# A helical minibinder against RusA: review of the interface

The site on RusA, a Holliday junction resolvase from Enterobacterales, poses a problem of mixed chemistry. Two strands and the loop between them present arginines, small hydroxyl groups and a tyrosine, while the adjoining helix carries both charges. A binder has to make up for the water it displaces from this largely polar surface.

Target sequence: MKTYNLKLPWPPSNNTYWRHTKRSHYISEKGITYRQQISNIIQQQNLNISTQSRIKISITANPPDRRQRDLDNLPKAVFDSLTYANFWVDDGQIDDMRIRRGERVSGGYLDVQIWELET

The 80-residue starting design: DYYEEFRQSDEYYDAADTLVGYAYEFGYERGLSDDQVERFADFVRAELRTMSPEEVKASVKNPELMEPRFEALYEELLNQ

Structure prediction before any mutation:
Amino acid sequence: MKTYNLKLPWPPSNNTYWRHTKRSHYISEKGITYRQQISNIIQQQNLNISTQSRIKISITANPPDRRQRDLDNLPKAVFDSLTYANFWVDDGQIDDMRIRRGERVSGGYLDVQIWELET
Amino acid sequence: DYYEEFRQSDEYYDAADTLVGYAYEFGYERGLSDDQVERFADFVRAELRTMSPEEVKASVKNPELMEPRFEALYEELLNQ
Repeated sequence: MKTYNLKLPWPPSNNTYWRHTKRSHYISEKGITYRQQISNIIQQQNLNISTQSRIKISITANPPDRRQRDLDNLPKAVFDSLTYANFWVDDGQIDDMRIRRGERVSGGYLDVQIWELET
Repeated sequence: DYYEEFRQSDEYYDAADTLVGYAYEFGYERGLSDDQVERFADFVRAELRTMSPEEVKASVKNPELMEPRFEALYEELLNQ
């Protein structure tokens, strides 16, 4: 069982990560920037491995300030960016997920623990 | 420099998102598939990075200014 520990930048909110028109939805420029940041982190750690394992993931969200933020707005951007970075094939591989609020810190960040589960 | 500072600003992000939205509309109105529209939008994103801040701001105010660029990029897409 392999375990990974990542420190990721604070993502755009889900409402900011995607844009919608009358007929389409598409990734925003902030979403593209976040994807690139995550891809750089993944590549620098040689984690662009496209694992097909079942996944357990735990996210500790350390917000940049005390403003009201819903925790459930964070996972979508993170999972999209990890998929885009080729860490895993698809976030449908996740069998177990936890997200919790951590400590406020300037700039904010996420502590992410990922386990490849035995098949 | 001024170009790099602009491209990191909220003003640029909002402008680019607006112009890319027009690119999606343009592509679908021309009958592009979902995959083709995504590639077209990426062509437009690359084009936006070559434009001056003044050109980007003007195009948000008058989207018709993008039409020659959209037509050229659309032809480029079809020739792949």

None of these binders has been made or assayed, so all structures and binding effects are computed predictions. Each mutant is built from and compared with the best design so far, called the reference.

## Around the target's Y26 and I27

The first substitution, Y24V, replaces a tyrosine on binder helix 2 that rests against target S24 and Y26. The predicted stability of the complex is about unchanged, and the start remains the reference. Valine keeps the Y26 contact, binder E25 now meets target T21, and binder Y28 meets target S24. These gains may offset the loss of the salt bridges from binder D10 to target K30 and from binder D14 to target R19.

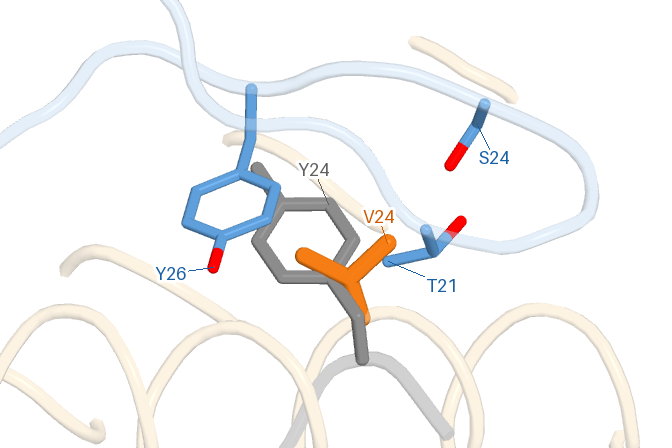
Y24V beside target T21, S24 and Y26, with the old side chain gray, the new one orange and target residues blue. In every panel, a dashed line is a polar contact in that particular model; the description keeps to bonds found in a majority of the models.

On binder helix 3, R45I replaces an arginine that hydrogen-bonds to the backbone of target I27, pairs with target E29 and lies against I32. It is predicted to destabilize the complex strongly, and no reliable binding pose emerges. Isoleucine is shorter and uncharged, so the loss of the polar contacts is the likely cause.

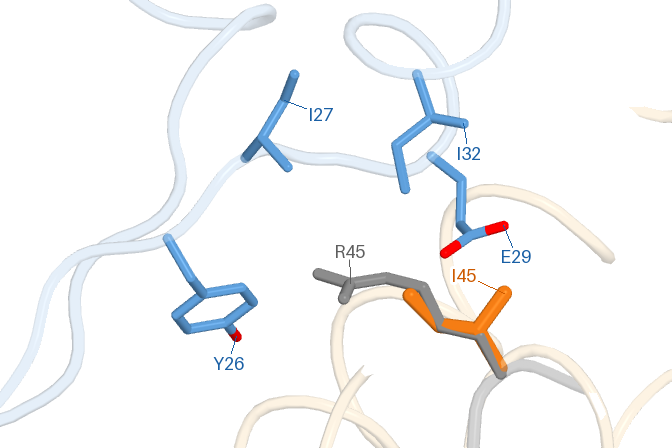
R45I laid onto the reference pose, with target Y26, I27, E29 and I32.

V20F puts an aromatic ring on helix 2 where valine sits against target Y26. The prediction is a large destabilization. The binder cannot be placed with confidence, perhaps because the space beside Y26 is too tight for phenylalanine.

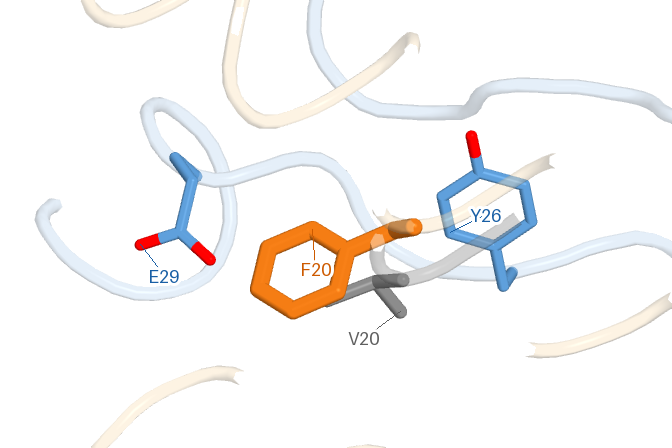
V20F with target Y26 and E29.

## Facing the target helix and R19

Y13A trims a helix 2 tyrosine that lies across target E29 and K30. This is predicted to stabilize the complex, and the mutant becomes the reference. Alanine only grazes target E29, so added contact does not explain the gain. A bulky ring may crowd these charged residues or hinder their hydration.

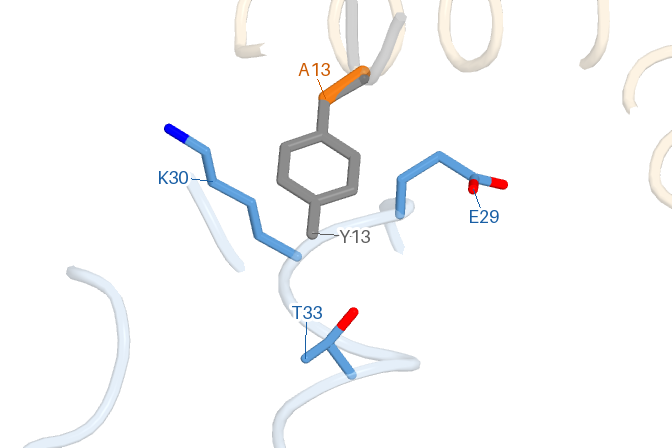
Y13A with target E29, K30 and T33.

The next mutant combines D17G and E29I on helix 2. Binder D17 forms a salt bridge with target R19, touches S28, and hydrogen-bonds to the backbone of target E29 and, through its own backbone, to Y26. Binder E29 only brushes target R23. Together the substitutions are predicted to destabilize the complex severely, leaving no dependable pose. Losing the aspartate side chain seems the likelier cause, but the effects are not separated.

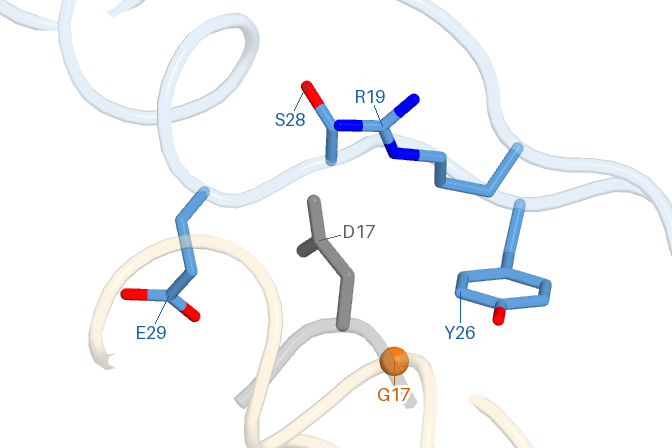
D17G laid onto the reference pose, with target R19, Y26, S28 and E29.

A13S adds a hydroxyl to the alanine grazing target E29, while F43L changes a helix 3 residue with no persistent target contact. The pair leaves predicted stability essentially level and is not kept. Serine lightly touches target E29 and K30, and leucine stays out of the interface. Position 13 appears to accept either small side chain.

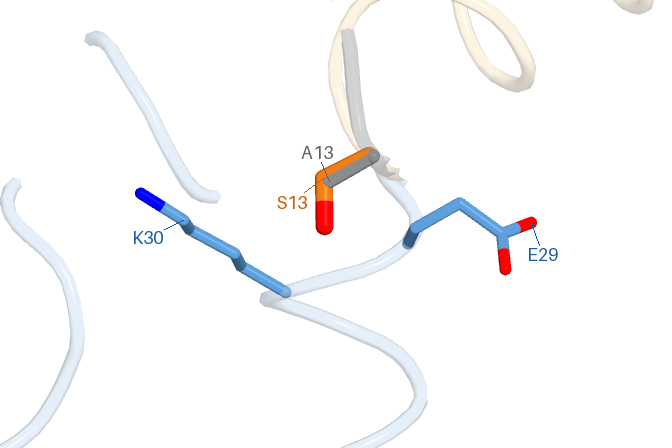
A13S with target E29 and K30.

D17E lengthens the acid that links target R19 to the backbone of target E29, and E29P replaces the binder glutamate near target R23. A much less stable complex is predicted, with no trustworthy pose. The extra methylene could misplace the carboxylate, proline could disturb the end of helix 2, or both.

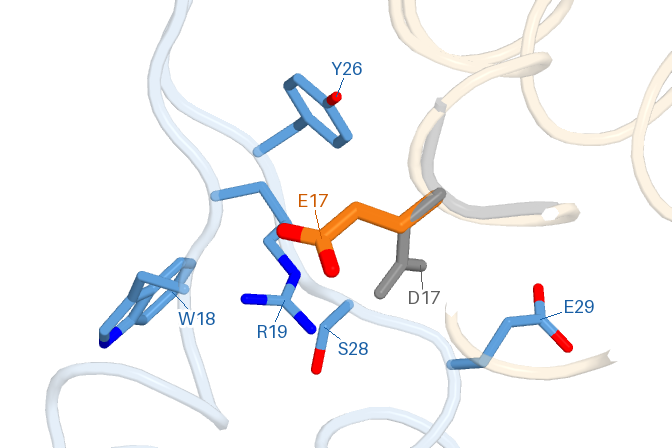
D17E laid onto the reference pose, with target W18, R19, Y26, S28 and E29.

## The target loop from T21 to S24

Y24Q and E25P alter neighbours on helix 2. The tyrosine contacts target S24 and Y26, and the glutamate hydrogen-bonds to target T21 and pairs with R23. This mutant is predicted to destabilize the complex greatly, and its placement is uncertain. Proline removes both the charge and a backbone amide hydrogen needed within a helix, which may be explanation enough, although glutamine could contribute.

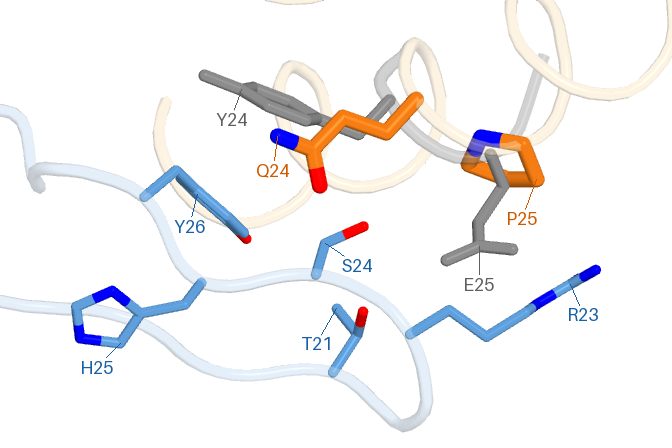
Y24Q and E25P laid onto the reference pose, with target T21, R23, S24, H25 and Y26.

E29D shortens the binder acid that skims target R23. The substitution is predicted to stabilize the complex and joins Y13A in the reference. Aspartate forms a salt bridge with R23, while binder E25 gains packing against target T21 and a backbone hydrogen bond to R23. Since the charge is the same, the benefit probably comes from geometry, with the shorter acid holding the loop in a better position.

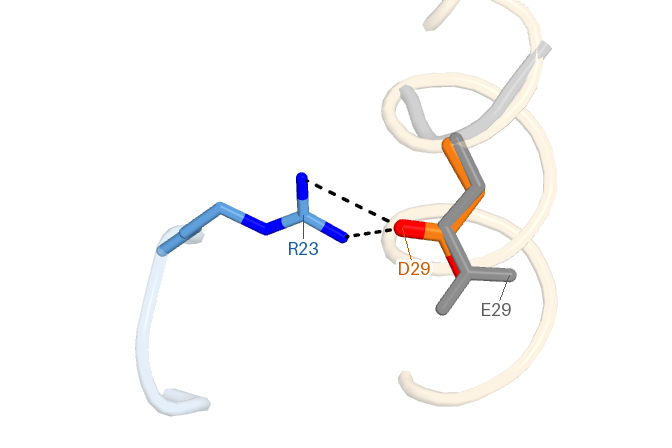
E29D with target R23.

Y24S and E25N come next, replacing the ring against target S24 and Y26 and the glutamate that now grips target T21 and both the side chain and backbone of R23. The predicted destabilization is large, and no pose is well defined. Asparagine can hydrogen-bond but lacks glutamate's charge and reach, while serine offers Y26 little surface. Either loss could matter.

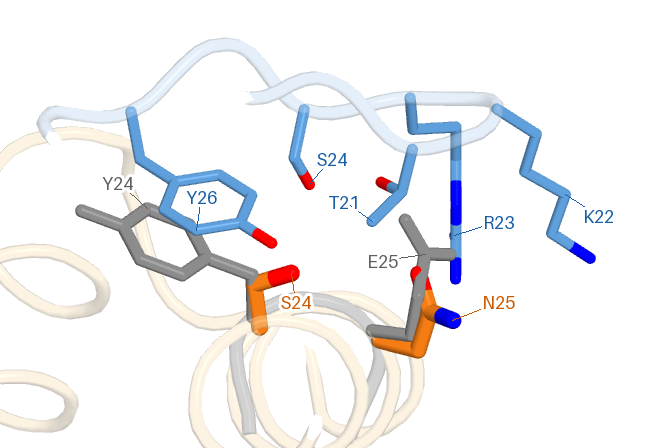
E25N and Y24S laid onto the reference pose, with target T21, K22, R23, S24 and Y26.

E25D shortens that same partner of target T21 and R23 while keeping its charge. It is predicted to destabilize the complex sharply. The binder adopts a different pose, in which D25 contacts target D65 and R66 and forms salt bridges with R66 and R104. Charge alone thus seems insufficient at position 25, where the original contacts probably need glutamate's length.

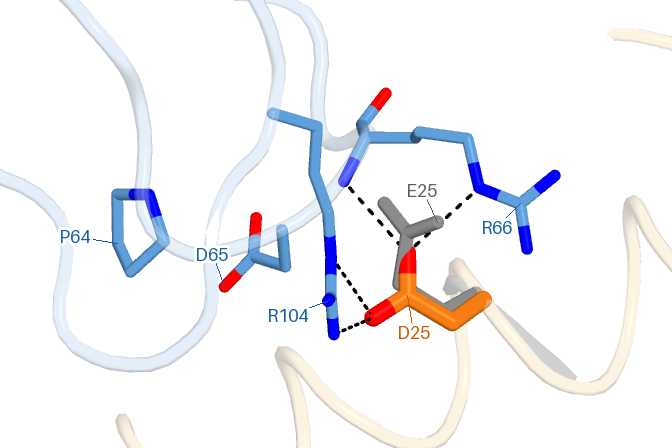
E25D with the reference binder laid onto the new pose, near target P64, D65, R66 and R104.

## Charged contacts across the site

R45L places leucine where the binder's arginine engages target I27, E29 and I32. The complex is predicted to be far less stable. The pose changes, and leucine finds no lasting target contact. As with isoleucine, a hydrocarbon side chain apparently cannot stand in for a group that both donates hydrogen bonds and pairs with an acid.

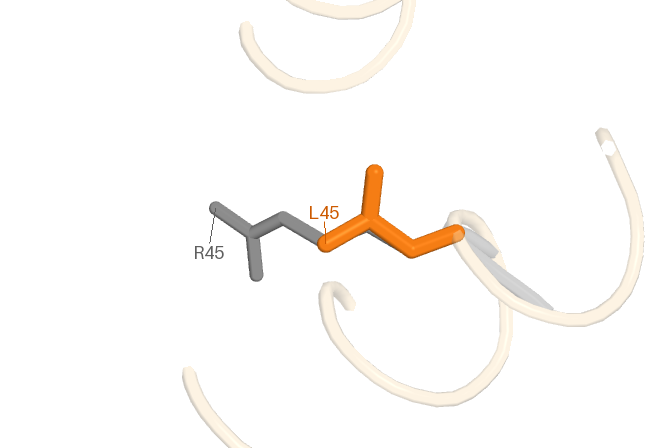
R45L with the reference binder laid onto the new pose and no target residue close enough to draw.

E25F exchanges the glutamate at target T21 and R23 for an aromatic residue. Strong destabilization is predicted, without a credible pose. The ring can reproduce neither the salt bridge nor the side-chain hydrogen bonds, which supports the view that this loop needs a well-placed carboxylate.

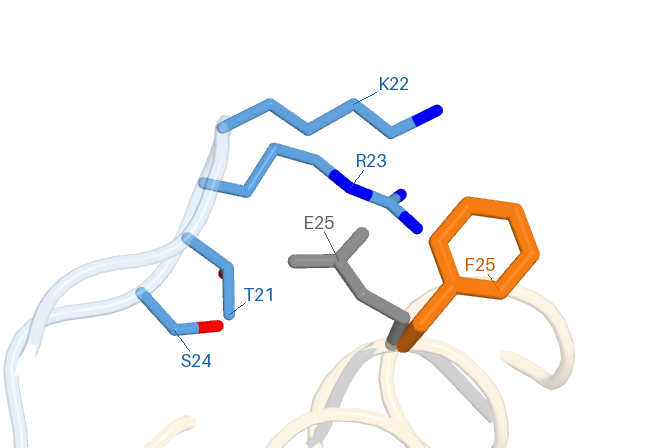
E25F laid onto the reference pose, with target T21, K22, R23 and S24.

On helix 2, D14S replaces an aspartate that pairs with target R19. This is predicted to destabilize the complex, though less than the preceding substitutions. Serine makes no consistent target contact. The lost attraction is the likely cost, perhaps cushioned because binder D17 also pairs with R19.

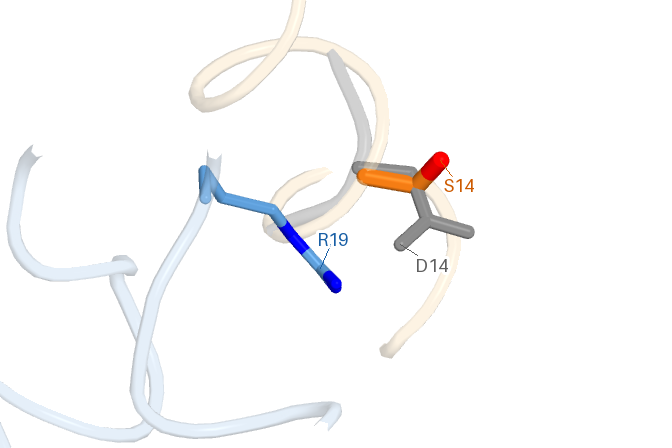
D14S with target R19.

D17F changes that other aspartate, which sits among target R19, Y26, S28 and E29. The mutant is predicted to destabilize the complex heavily and yields no reliable pose. Although it removes a negative charge close to target E29, any relief is probably outweighed by the added bulk and lost polar contacts.

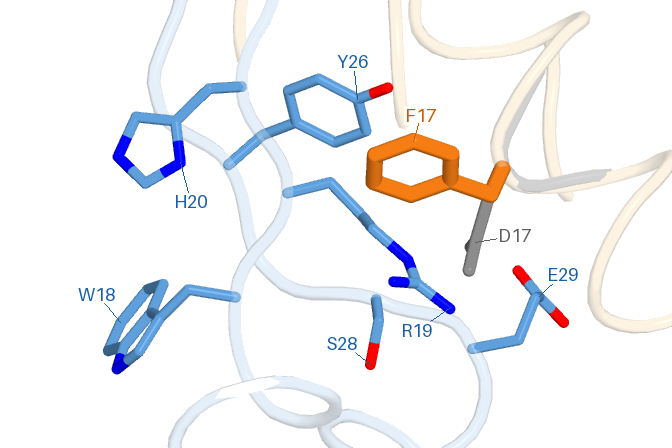
D17F laid onto the reference pose, with target W18, R19, H20, Y26, S28 and E29.

## The helix 2 face and its neighbours

Y24V and Y28L replace two binder tyrosines, the first against target S24 and Y26 and the second against R23. The combination is predicted to stabilize the complex, and both enter the reference. Valine contacts target T21 and Y26, while leucine keeps the R23 contact. Smaller aliphatic groups may fit the loop better. Y24V alone is neutral in the starting design and Y28L is not tested alone, so neither can take sole credit.

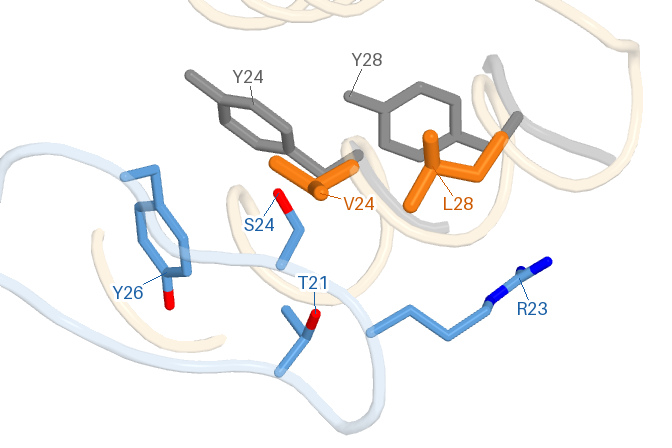
Y24V and Y28L with target T21, R23, S24 and Y26.

E25H changes the binder's link to target T21 and R23, and R45E reverses the charge that meets target I27, E29 and I32. The result is a large predicted destabilization with no settled pose. Histidine lacks the carboxylate, and glutamate at 45 would be expected to repel target E29, so both plausibly contribute.

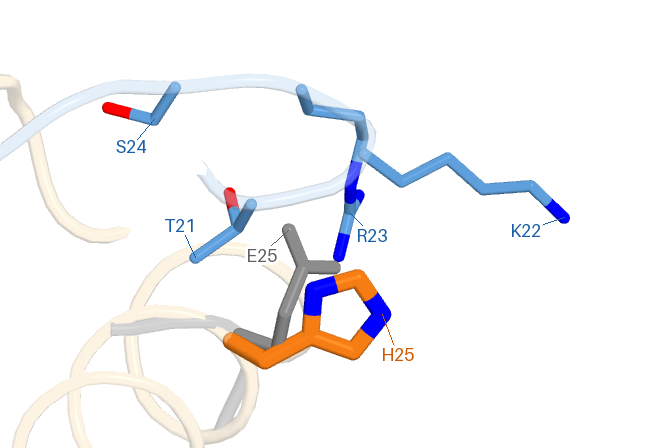
E25H laid onto the reference pose, with target T21, K22, R23 and S24.

L19I moves the branch point of a helix 2 side chain that has no regular contact with the target. It is predicted neither to stabilize nor to destabilize the complex appreciably, and the reference stands. Isoleucine also stays clear of the target, which probably explains the tolerance.

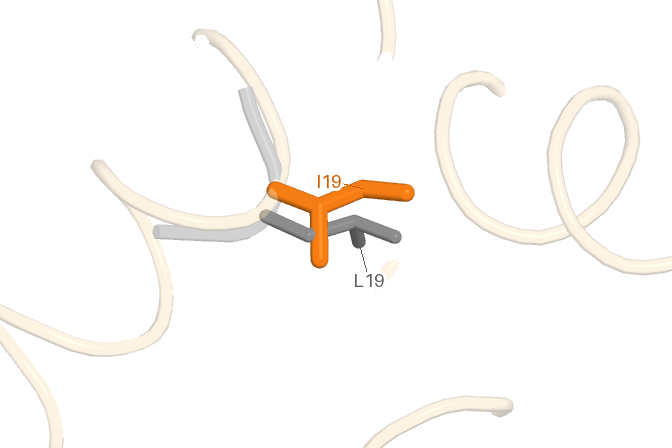
L19I, with no target residue close enough to draw.

## The whole interface

The best design of the series carries Y13A, Y24V, Y28L and E29D. Its interface is modelled with confidence, and its complex is predicted to be far more stable than that of the start.

Its sequence: DYYEEFRQSDEYADAADTLVGYAVEFGLDRGLSDDQVERFADFVRAELRTMSPEEVKASVKNPELMEPRFEALYEELLNQ

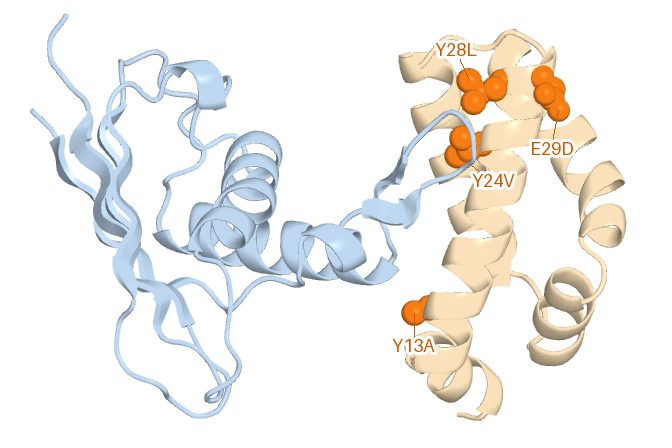
The whole final complex, with the target pale blue, the binder pale orange and side chains that differ from the start as orange spheres.

The predictions favor a binder anchored by precisely placed charges. Aspartate at 17 joins target R19 to the backbone of target E29, glutamate at 25 holds target T21 and R23, and arginine at 45 reaches the target's I27 backbone, E29 and I32. Aspartate at 29 adds a salt bridge to target R23. Aspartate is also preferred to serine at 14, although its bridge to target R19 is not a steady feature of the final model. Acid length appears to matter at each site separately, with the longer favored at 25 and the shorter at 29.

Between these anchors, the predictions favor modest side chains: alanine or serine at 13, valine at 20 against target Y26, and valine at 24 together with leucine at 28 along the loop. Binder A16 and G21 also touch the target but are not varied here, while positions 19 and 43 tolerate the conservative changes tried. The substitutions to avoid are an aromatic ring at 13, 17, 20 or 25, a hydrophobic replacement at 45, and any that removes or shifts the carboxylates at 17 and 25.